Antibody recognition of a DUF4286 family protein

The target was a DUF4286 family protein from Fastidiosibacteraceae.

Target sequence: MILYQVNLEVDKGIAERYLTWLNHHKDEMLKFKGFIDANIYLDQQQTKQDQLTLSVIYQIISMDELNEYFRIHAKAMQEEGIARFGGRFHASRRILRPYNDEKAPPSPD

Starting antibody Fv, numbered sequentially along its heavy (H:) and light (L:) chains, whose prefixes set its residues apart from the target's: VH: EVQLLESGGGLVQPGGSLRLSCAASGFEDDDVEAGWVRQAPGKGLEWVSSIFYDGGNTYYADSVKGRFTISRDNSKNTLYLQMNSLRAEDTAVYYCAKYVYEEYLLYPDYWGQGTLVTVSS VL: DIQMTQSPSSLSASVGDRVTITCRASQYILDRLNWYQQKPGKAPKLLIYSADTLASGVPSRFSGSGSGTDFTLTISSLQPEDFATYYCQQQFPMLYTFGQGTKVEIK

All structures and binding effects here were model predictions, and experiments might show otherwise.

The first round introduced H:Y104L/L:F92Y. H:Tyr104, in CDR-H3, had rested on His24, and L:Phe92, in CDR-L3, on Ala76, Met77 and Glu80. The pair left predicted binding about as it was and was not kept. The leucine still met His24, while the tyrosine gained a hydrogen bond to His73 but lost Glu80, so gains and losses may have cancelled.

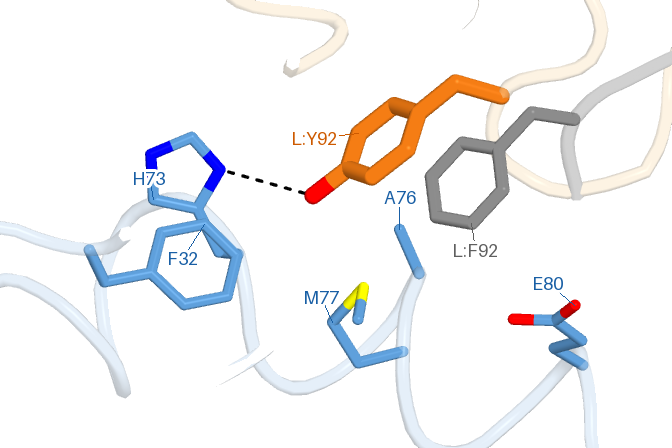
L:F92Y near His73, Ala76 and Met77, with the old side chain gray, the new one orange and target residues blue. In every panel, a dashed line is a polar contact in that particular model; the text counts only contacts that most of the models share.

Round two tried H:N57Y/H:Y101R/L:D31Y/L:F92L. Besides L:Phe92, this replaced H:Asn57, which grazed Ile82 and Ala83, H:Tyr101, which lay against Arg17, and L:Asp31, near the like-charged Glu28. Predicted affinity was far lower than that of the working design, still the starting antibody. No reliable binding mode emerged, although an arginine facing Arg17 could have been repelled.

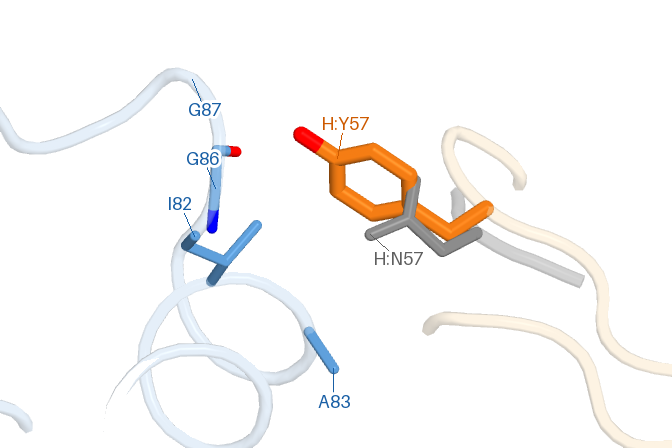
H:N57Y near Ile82 and Ala83, superposed on the earlier pose.

In round three, H:Y104D/L:F92R/L:P93K put charges at the His24 contact and at two neighbours covering Ala76, Met77, Glu79 and Glu80. The binder ended up with far worse predicted binding. Its placement was uncertain, but the nearby glutamates apparently did not make up for the lost ring packing.

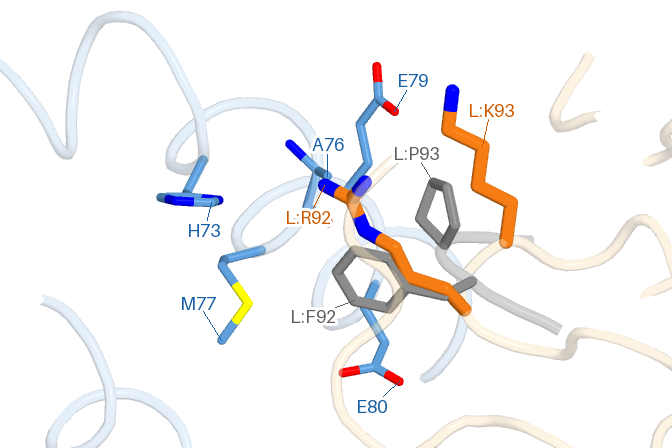
L:F92R/L:P93K near Ala76, Glu79 and Glu80, superposed on the earlier pose.

Round four, H:Y101F/L:D31Y/L:F92M, revisited the residues facing Arg17, Glu28 and Met77. These mutations greatly weakened modelled binding, again leaving no trustworthy pose. All three discarded variants lacking a ring at L:92 had fared alike, hinting that it mattered, though two also shared L:D31Y.

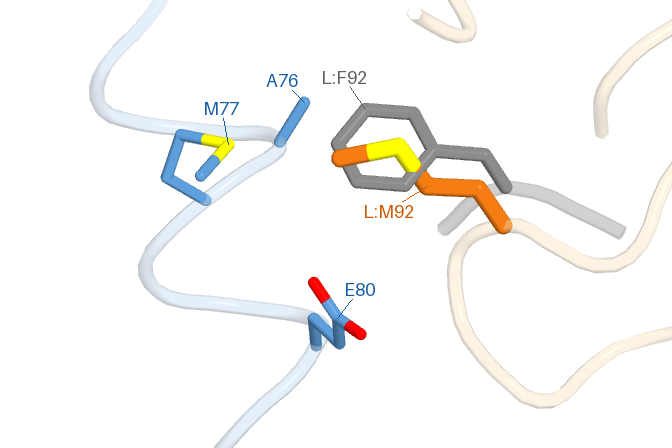
L:F92M beside Ala76, Met77 and Glu80.

Round five combined H:Y101F, at Arg17, with L:M94F, where methionine had touched Ala83. Predicted affinity was higher, and the variant became the working design. H:Phe101 kept the Arg17 contact, while L:Phe94 reached both Glu79 and Ala83. The broader ring may have covered this helix better, though the two mutations were not separated.

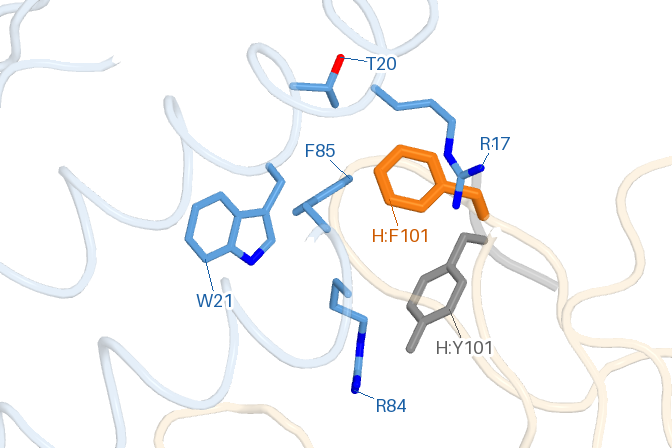
H:Y101F among Arg17, Trp21, Arg84 and Phe85.

Round six made H:F101L/L:R32K. The phenylalanine had packed on Arg17, and the CDR-L1 arginine had formed a hydrogen bond with His24 and a salt bridge with Glu80. Computed binding ended up far worse, with no dependable pose. Leucine lacks a flat face, and lysine keeps the charge but offers fewer hydrogen bonds than arginine; either loss might have been responsible.

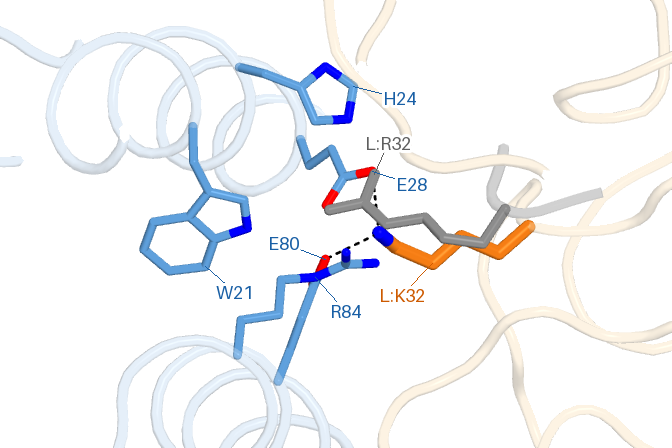
L:R32K near His24, Glu28 and Glu80.

Round seven brought H:G56R/H:Y104T/L:F92Y/L:P93G. H:Gly56 had no lasting contact, H:Tyr104 met Trp21 and His24, and L:Phe92 and L:Pro93 covered the helix from Ala76 to Glu80. The set strengthened predicted binding and was carried forward. The antibody shifted, with H:Thr104 on Thr20 and His24, L:Tyr92 hydrogen bonded to His73, and H:Phe52 on Ile82 and Ala83. H:Arg56 and L:Gly93 only skimmed the target. Smaller residues at H:104 and L:93 perhaps allowed a better seating.

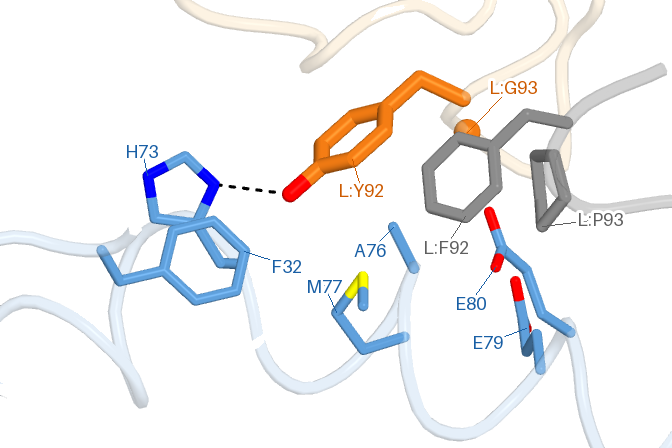
L:F92Y/L:P93G beside His73, Ala76, Met77 and Glu80.

Round eight tested H:Y53Q/H:R56E/H:Y59R/H:T104G. The first two positions had brushed Arg88 and Gly87, H:Tyr59 had hydrogen bonded to Glu79, and H:Thr104 had lain on Thr20 and His24. Modelled affinity fell below that of the working design. The pose moved and H:Gln53 bonded to Arg17, but H:Arg59 and H:Gly104 made only glancing contacts, so lost packing probably outweighed the gain.

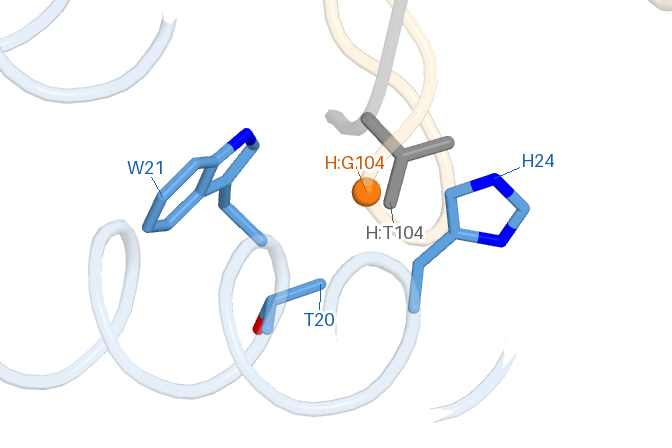
H:T104G near Thr20, Trp21 and His24.

Round nine paired H:D54I, at a residue grazing Ile82 and Gly86, with L:F94E, whose ring now lay on Lys75 and Glu79. The binder was predicted to bind far worse. The isoleucine found no partner, and L:Glu94 sat against Glu79, making charge repulsion a likely contributor.

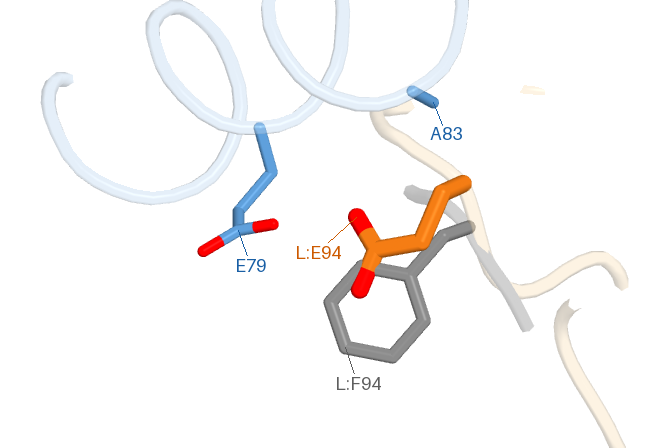
L:F94E near Glu79 and Ala83, with the old binder superposed on the new pose.

Round ten changed CDR-H2 with H:F52I/H:N57H. The phenylalanine had packed on Ile82 and Ala83, while the asparagine scarcely reached Ile82. The pair strengthened computed binding and joined the working design. H:Ile52 kept both contacts, H:His57 settled on Ile82, and the backbone of H:Thr104 gained a hydrogen bond to Arg84. A snugger fit around the nonpolar Ile82 was a plausible cause.

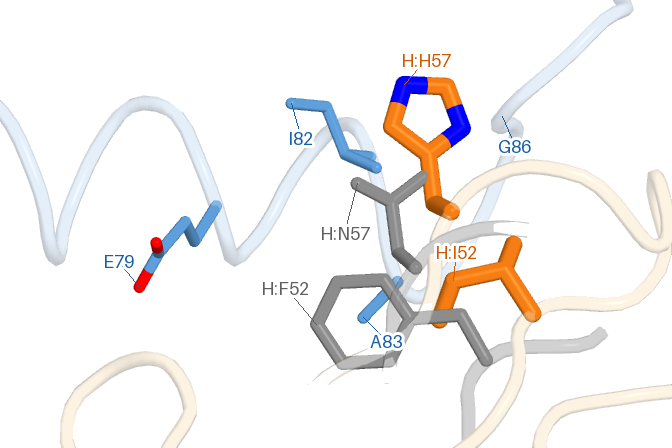
H:F52I/H:N57H around Ile82, Ala83 and Gly86.

Round eleven, H:I52V/H:D54E/H:H57M/H:L106Y, altered both Ile82 contacts, an aspartate bonded to the Gly87 backbone, and a leucine on Ala83 and Arg84. Predicted affinity was lower, and the set was dropped. H:Tyr106 kept the leucine's partners, but H:Val52 and H:Glu54 lost hold and H:Met57 moved to Glu79. Uncovering Ile82 may have been the cost.

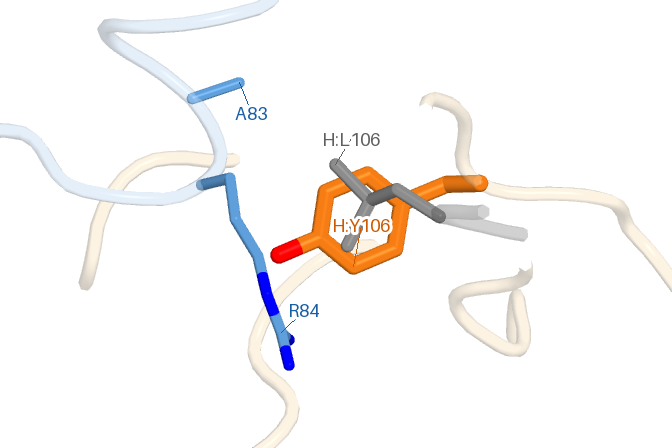
H:L106Y against Ala83 and Arg84.

Round twelve made H:L105S/H:D109A/L:Y96S. Of these residues, only H:Leu105 had reached the target, lightly touching Arg84. The binder ended up with better predicted binding, and all three were kept. The new side chains added no contacts, though H:His57 now met Gly86 and L:Phe94 met Ile82. Any effect was probably indirect, and the contacts did not clearly explain it.

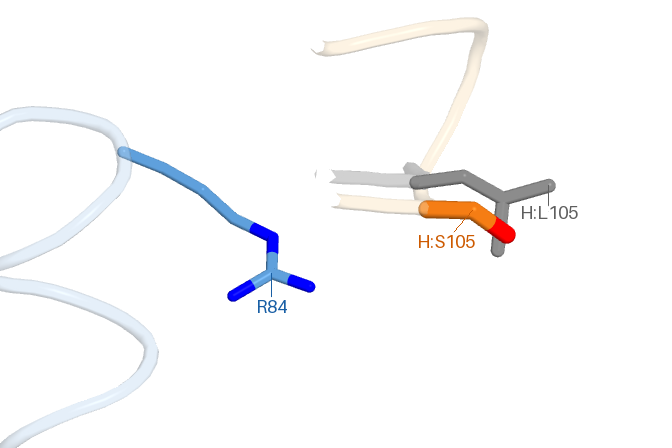
H:L105S near Arg84.

Round thirteen tried H:D31W/L:Y28R/L:F94I. H:Asp31 had been free of the target, L:Tyr28 had lain on Phe32 and His73, and L:Phe94 on Glu79, Ile82 and Ala83. The mutations left modelled binding about the same and were not adopted. The tryptophan reached Ile14 and Arg88, perhaps offsetting the arginine's loss of Phe32 and the isoleucine's loss of Ile82.

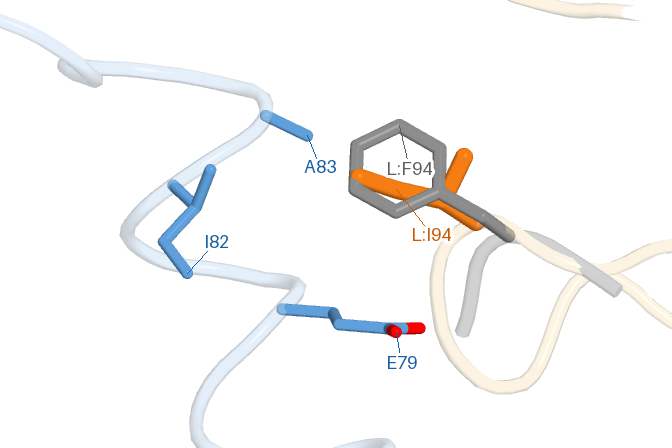
L:F94I beside Glu79, Ile82 and Ala83.

Round fourteen, H:D31E/L:Y92V/L:F94R, changed the same free aspartate and both CDR-L3 rings lying between His73 and Ala83. Computed affinity was far below the working design's. H:Glu31 formed salt bridges with Arg17 and Arg88, and L:Arg94 with Glu79, but L:Val92 retained only Ala76 and L:Arg94 left Ile82 and Ala83. Surface ion pairs, which compete with water, seemed a poor exchange for that packing.

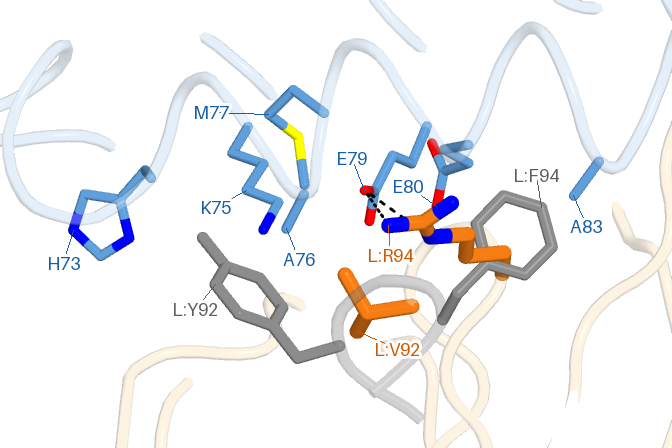
L:Y92V/L:F94R near His73, Ala76, Glu79 and Ala83.

Round fifteen introduced H:Y59F/L:Y28L/L:L30K/L:D31S. H:Tyr59 had grazed Glu79 and Ile82, L:Tyr28 and L:Leu30 had together covered Lys31, Phe32, His73 and Met77, and L:Asp31 had sat near Glu28. Predicted binding ended up worse. The like-charge pairing vanished and L:Lys30 bonded to the Glu28 backbone, but L:Leu28 lost Phe32 and the lysine lost Lys31 and Met77. Thinner hydrophobic cover probably counted for more.

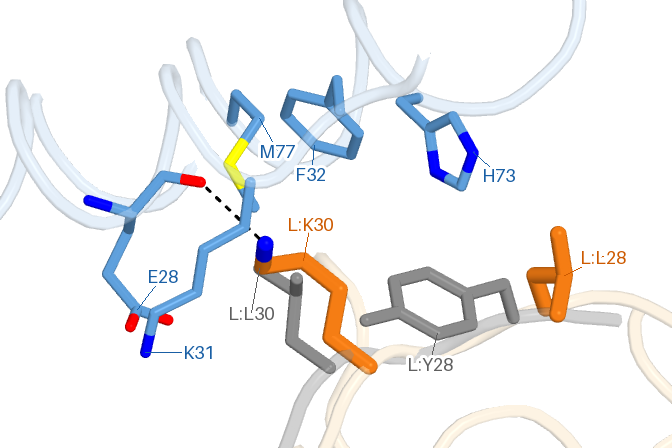
L:L30K/L:Y28L near Glu28, Phe32, His73 and Met77.

Round sixteen restored two starting residues with H:F101Y/L:G93P. The phenylalanine had packed on Arg17, Arg84 and Phe85, and the glycine had skimmed Ala76 and Glu79. The reversions greatly weakened modelled binding. The proline regained its old contacts, but H:Tyr101 held only Arg84, and backbone hydrogen bonds to Arg17 and Arg84 disappeared. The added hydroxyl or the rigid proline apparently no longer suited the remodelled interface.

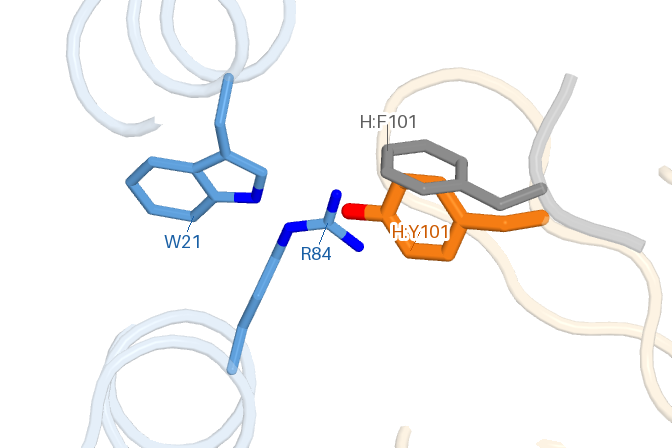
H:F101Y near Trp21 and Arg84, with the old binder superposed on the new pose.

Round seventeen tested H:Y53F/H:E103Y. H:Tyr53 had packed on Phe85 and Arg88 and hydrogen bonded to Arg88 and the backbone of Phe85 and Gly86, while H:Glu103 had no steady partner. Predicted affinity was about the same, and the working design stayed. H:Phe53 kept the packing without the hydrogen bonds, and H:Tyr103 met Thr20, possibly compensating.

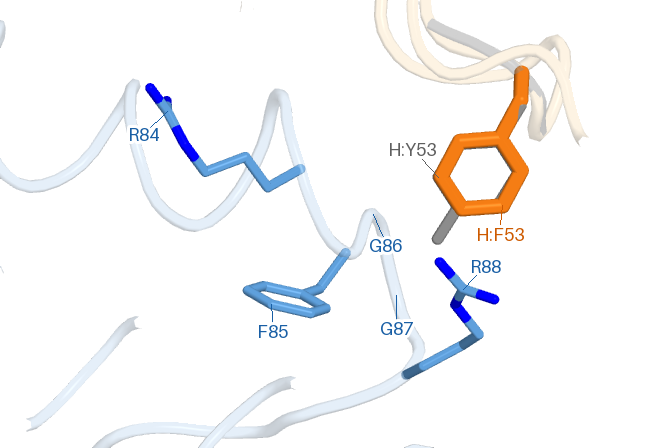
H:Y53F beside Phe85, Gly86 and Arg88.

The best design was therefore that of round twelve, with a confidently modelled interface and far better predicted binding than the start. It carried H:F52I/H:G56R/H:N57H/H:Y101F/H:Y104T/H:L105S/H:D109A and L:F92Y/L:P93G/L:M94F/L:Y96S.

Final sequences: VH: EVQLLESGGGLVQPGGSLRLSCAASGFEDDDVEAGWVRQAPGKGLEWVSSIIYDGRHTYYADSVKGRFTISRDNSKNTLYLQMNSLRAEDTAVYYCAKYVFEETSLYPAYWGQGTLVTVSS VL: DIQMTQSPSSLSASVGDRVTITCRASQYILDRLNWYQQKPGKAPKLLIYSADTLASGVPSRFSGSGSGTDFTLTISSLQPEDFATYYCQQQYGFLSTFGQGTKVEIK

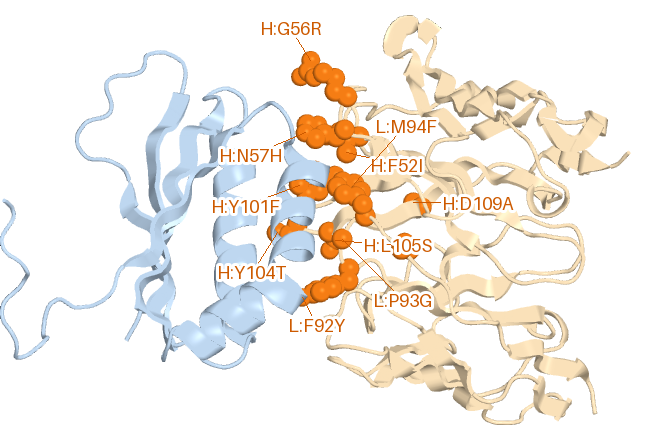
The final complex, with the target pale blue, the binder pale orange and side chains differing from the start as orange spheres.

Although no mutation was tested alone, the predictions favored broad packing along the target's helix from His73 to Phe85. That meant an aromatic ring at L:92, tyrosine offering a bond to His73, a large nonpolar residue at L:94, and phenylalanine at H:101 against Arg17, Arg84 and Phe85. Isoleucine at H:52 and histidine at H:57 covered Ile82, threonine at H:104 fitted against Trp21 and His24, and glycine at L:93 accompanied that arrangement. They also favored keeping the ring of H:Tyr53 by Arg88, L:Tyr28 and L:Leu30 over Phe32, and L:Arg32 paired with Glu28 and Glu80. They disfavored losing the L:92 or H:101 ring, placing either charge at L:94, and trading hydrophobic cover for exposed salt bridges.